Changing a Minibinder Against a DUF1579 Protein

The target is a DUF1579 domain-containing protein from a Planctomycetaceae bacterium.

Target sequence: MSRLTVVAIVFAFASFSHSARAAERTASADAFKEFGALVAGRWVVDVTLISDWPGEAKKQGEKVTGYSNFTWIVDGQGLQWDDVGGTSTSRTLFTYDAGKKQIKAFSVGTGLVWQLIIWKSNDLEWGWQFTDASTTDGQKLTGEGCWVFQKDGKTLEIVASVKRDGKDLAKLRDVFTRVAQ

Starting binder sequence: MPYITIAEIDDALDHQAQQILPDVDPDTSDEDIIEAMVNFLDNLLRTFPAPDPDAVRKRRDKRAQKVIDARR

All structures and binding changes here are computed predictions, not laboratory measurements.

The first design changes the binder by E8K and L44F. E8, in helix 1, forms a salt bridge with the target's R42, and L44, in helix 2, packs against the target's Y67. Introducing the pair is predicted to lower binding. No reliable bound arrangement emerges. Lysine may repel R42, or phenylalanine may crowd Y67.

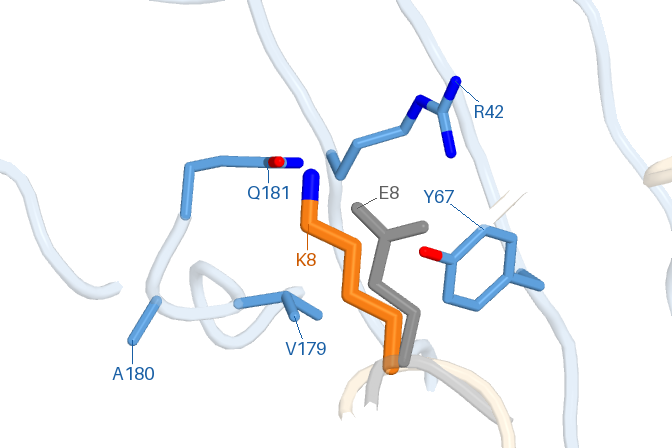
E8K overlaid on the earlier pose near the target's R42 and Y67, with the old side chain gray, the new one orange and target residues blue. Each close-up shows one of several predicted models, with close polar atoms joined by dashes; only those that persist from model to model count as bonds in the text.

The next design tries A12R and F40A. A12, in helix 1, lies against the target's Y67, and F40, in helix 2, against its T65. Predicted affinity stands below that of the starting design. The binder's placement is uncertain. Arginine may be too long for its space, while alanine gives up most of a packing surface.

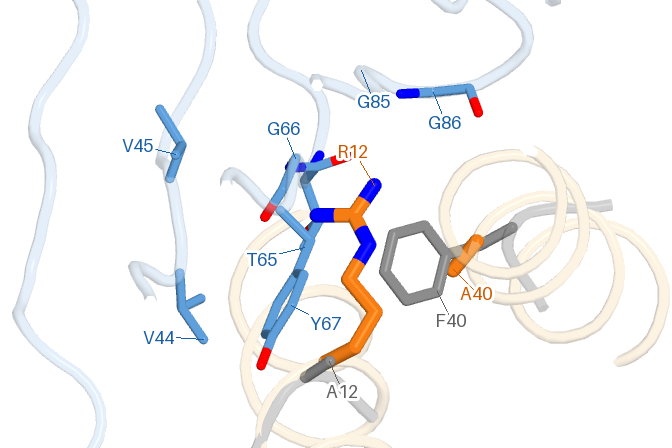
A12R and F40A overlaid on the earlier pose near the target's T65 and Y67.

The binder is next altered by F40H and N43Y. F40 rests on the target's T65, while N43, also in helix 2, hydrogen-bonds to the target backbone at G86 and S88. The modelled grip is loosened. With no dependable pose, we can only infer that histidine is too polar or that tyrosine cannot reproduce the amide's bonds.

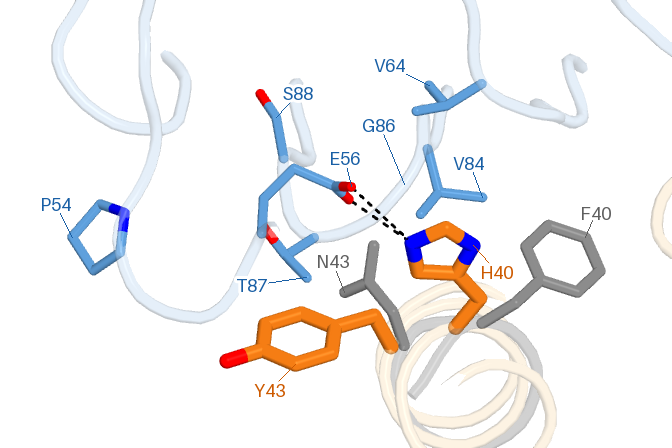
N43Y and F40H near the target's V84, G86 and S88.

Now consider H15Y with F48H. H15, in helix 1, touches the target's V44 and T65, and the loop residue F48 covers its Y67, N69 and D82. These changes are expected to lower binding. The complex is not confidently placed. Tyrosine may be too bulky at 15, and histidine offers less nonpolar surface at 48.

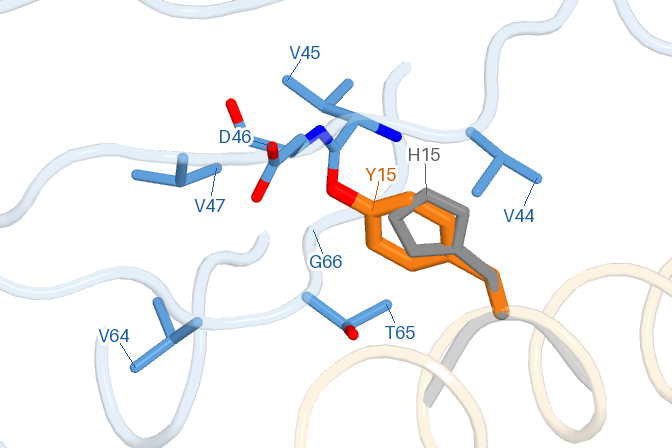
H15Y overlaid on the earlier pose near the target's V44 and T65.

Another design combines E8F and N43Y, replacing the partner of the target's R42 and the amide that bonds to its backbone at G86 and S88. Computed affinity falls below that of the starting design. No convincing pose results. Both changes trade specific polar interactions for aromatic bulk, so either could be responsible.

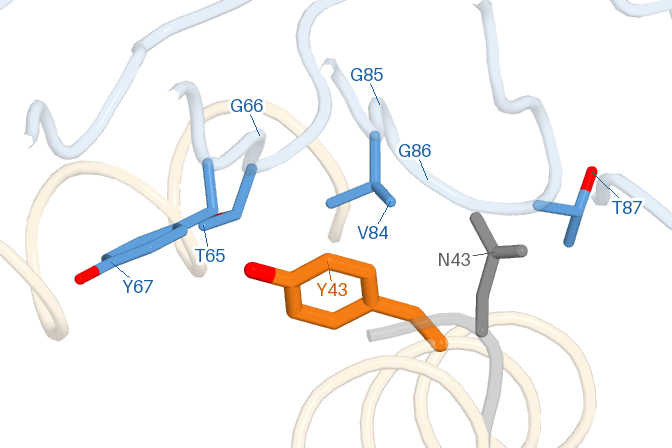
N43Y overlaid on the earlier pose near the target's V84, G86 and T87.

Next come E8Y and Q19I. E8 pairs with the target's R42, and Q19, in helix 1, hydrogen-bonds to the target's D46 and V64 backbone. The predicted grip is loosened. The binding arrangement is unresolved, but tyrosine lacks glutamate's charge, and isoleucine's side chain cannot hydrogen-bond.

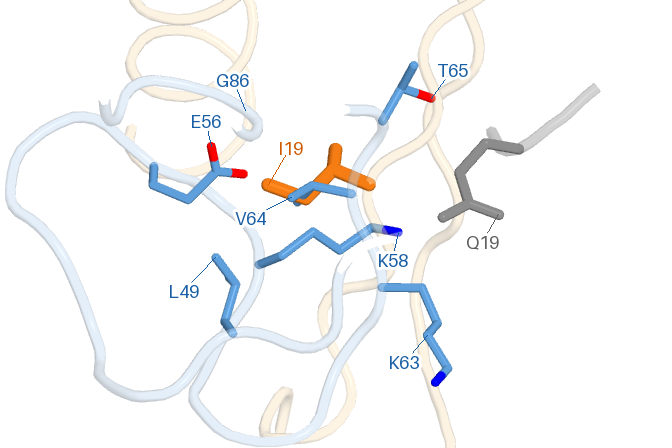
Q19I overlaid on the earlier pose near the target's K63, V64 and T65.

The following design carries Y3A and F40K. Y3, in the opening loop, bonds through its backbone to the target's R42, and F40 packs on the target's T65. Introducing them lowers predicted binding. No trustworthy pose is found. Alanine could keep a backbone bond, so suspicion falls on putting a charge at a packing position, though neither change is tested alone.

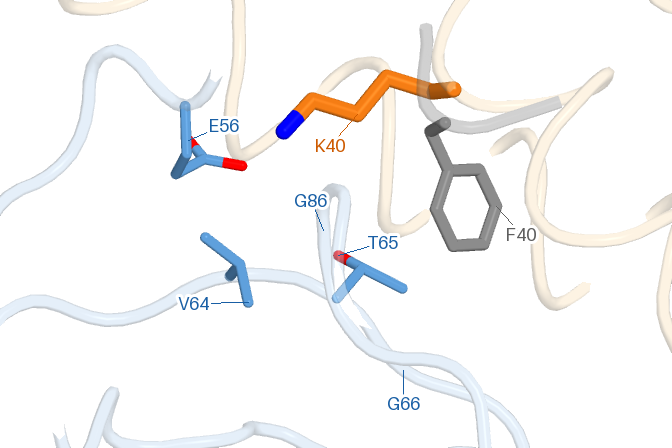
F40K near the target's T65, G66 and G86.

E8P and D23N each remove a helix 1 salt bridge, to the target's R42 and K58 respectively. Expected affinity stands below that of the starting design. The pose is uncertain. Besides removing a charge, proline may distort the helix.

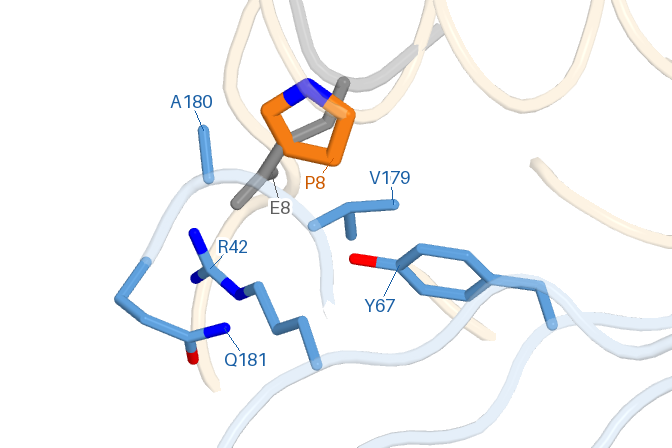
E8P near the target's R42 and Y67.

The binder is then altered by P2I and Q18R. P2, in the opening loop, only grazes the target's R42, N69 and D82, and Q18, in helix 1, has no lasting contact. The modelled grip is tightened, making this the best design so far, and both changes carry forward. I2 packs against the target's N69 and D82, while R18 finds no consistent partner. The binder's H15 gains contact with the target's D46, and A12 eases off the target's Y67. Isoleucine's greater reach is a plausible cause, though not isolated.

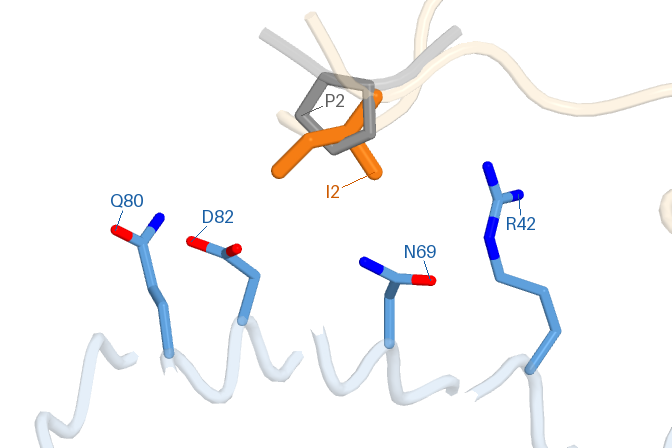
P2I near the target's N69 and D82.

On this new background come E8Y and L44Y. E8 now hydrogen-bonds to the target's Y67 as well as pairing with its R42, and L44 packs on the same Y67. The changes are predicted to lower binding sharply. No reliable pose remains. Two added rings may crowd Y67, and the salt bridge is again removed.

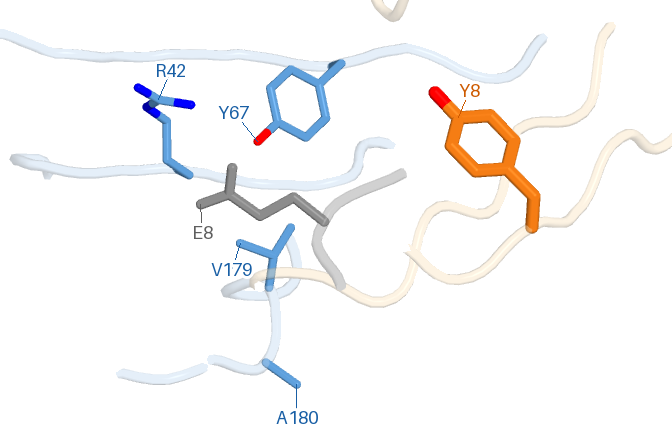
E8Y overlaid on the earlier pose near the target's R42 and Y67.

The next pair is A12W and F48M. A12 only brushes the target's V44, T65 and Y67, while F48 lies across its Y67, N69 and D82. Computed affinity stands far below that of the best design so far. The binder is not placed with confidence. Tryptophan may overfill a small gap, and flexible methionine may be a poor substitute for a flat ring.

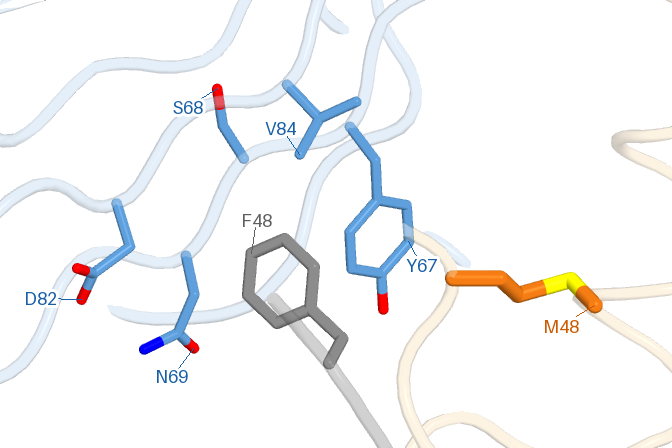
F48M overlaid on the earlier pose near the target's Y67, N69 and D82.

A12V, H15N, D23N and F40V arrive together. On the target, A12 skims V44, T65 and Y67, H15 touches V44, D46 and T65, D23 pairs with K58, and F40 rests on T65. The predicted grip is greatly tightened, and all four carry forward. V12 packs on the target's Y67, N15 keeps histidine's hydrogen bond to the target's T65, and V40 still touches that threonine. N23 gives up the salt bridge, while the binder's Q19 gains a bond to the target's T65 backbone. Valine may fill a gap at 12 too small for arginine or tryptophan, but the credit cannot be divided.

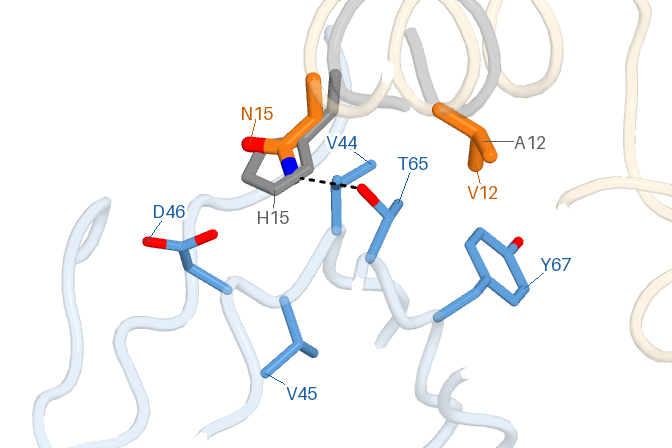
H15N and A12V near the target's V44, T65 and Y67.

Now take Y3P and Q19T. Y3's backbone bonds to the target's R42, and Q19 bonds to the target's D46 and its backbone at V64 and T65. Introducing these is expected to lower binding. P3 keeps the backbone bond, but T19 makes only glancing contacts, and the binder's I2 and V12 lose their packing on the target's N69 and Y67. Threonine is probably too short to reach glutamine's partners.

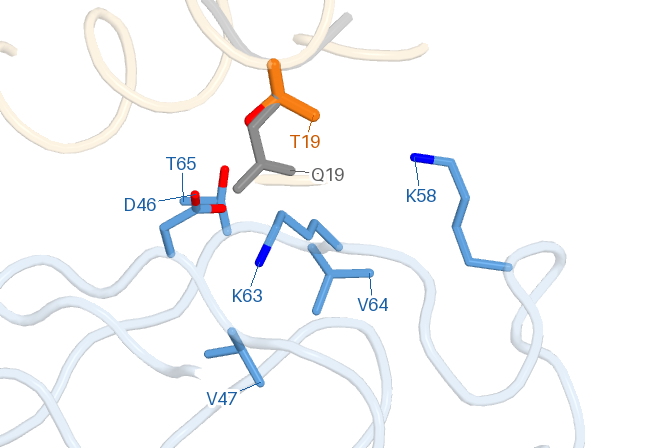
Q19T near the target's D46, V64 and T65.

The next design combines I2P, V12A, Q19N and V40F. On the target, I2 touches N69, V12 touches Y67, Q19 bonds to D46, V64 and T65, and V40 touches T65. Modelled affinity stands far below that of the best design so far. No dependable pose emerges. Three changes restore starting residues, possibly surrendering packing at 2 and 12, and asparagine keeps glutamine's amide but shortens its reach.

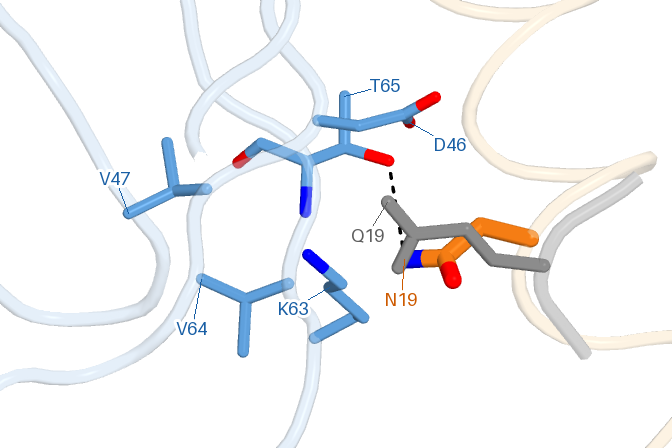
Q19N near the target's D46, V64 and T65.

The binder is next altered by V40F and V56A. V40 touches the target's T65, and V56, in helix 3, has no regular target contact. The computed grip is tightened, and both changes are kept. F40 spreads across the target's T65, V84 and G86, while A56 stays out of the interface. The binder's V12 and L44 gain packing on the target's V44 and V84 respectively, although Q16 and N43 each lose a hydrogen bond. The broader ring probably helps, suggesting that the earlier gain came despite F40V and that the preceding loss came from the other changes.

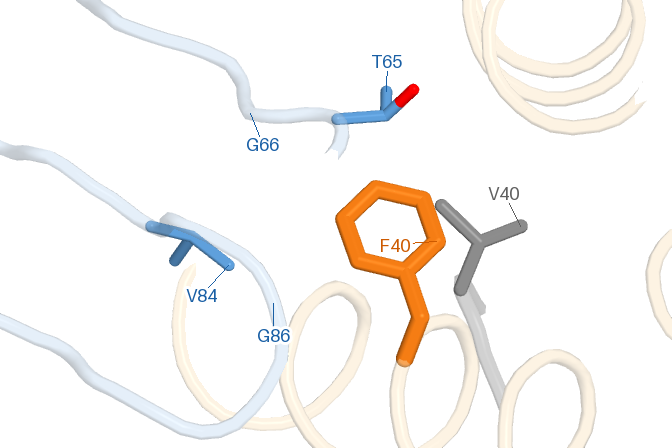
V40F near the target's T65, V84 and G86.

Then come T5S, in the opening loop, and P22D, in helix 1. Neither old residue holds a steady contact with the target. Introducing them raises predicted binding, and both are kept. The new residues also lack steady contacts, though the binder's N43 gains a bond to the target's T87 backbone. The contacts do not readily explain this gain.

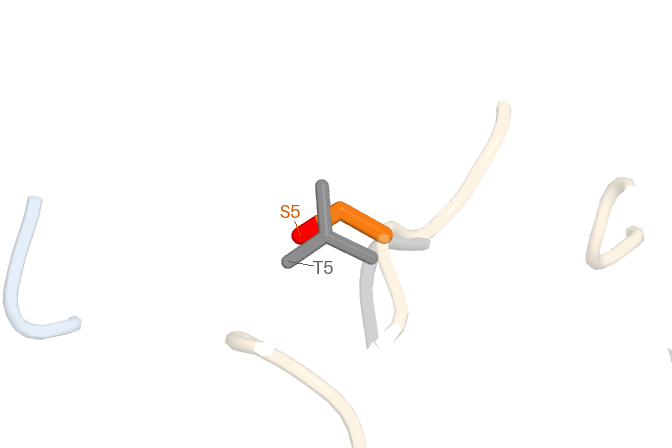
T5S, with no target residue close enough to be drawn.

This last design is the best overall, with a confidently modelled interface and predicted binding far above the start. It carries P2I, T5S, A12V, H15N, Q18R, P22D, D23N and V56A, with F40 restored.

Final binder sequence: MIYISIAEIDDVLDNQARQILDNVDPDTSDEDIIEAMVNFLDNLLRTFPAPDPDAARKRRDKRAQKVIDARR

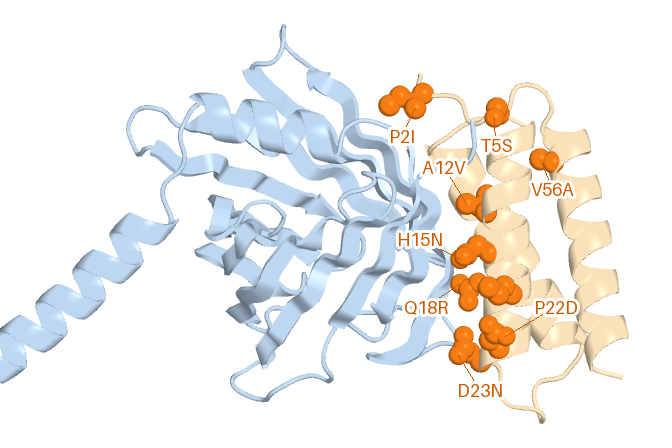
The final complex, target pale blue and binder pale orange, with side chains that differ from the start as orange spheres.

The predictions favor a binder that covers the target's exposed strands with fitted nonpolar side chains. Binder I4, V12, L44 and F48 gather around the target's Y67, F40 spans its T65 and V84, and I2 reaches its N69. Position 12 appears to suit a small branched residue, and positions 40 and 48 a phenylalanine ring.

Around this patch, the predictions favor polar groups of the right length. Binder E8 supplies an acid for the target's R42, Q19 a long amide for its D46 and V64 and T65 backbone, and N43 a short amide for its backbone from G86 to S88. In the final model, binder N15 and R18 also engage the target's D46, whereas the salt bridge to its K58 appears dispensable.

The predictions disfavor removing the acid at binder position 8, shortening 19, putting large side chains at 12, placing polar groups at 40, and adding aromatic bulk at 15, 43 or 44. Every change came with others, so each of these preferences remains an inference.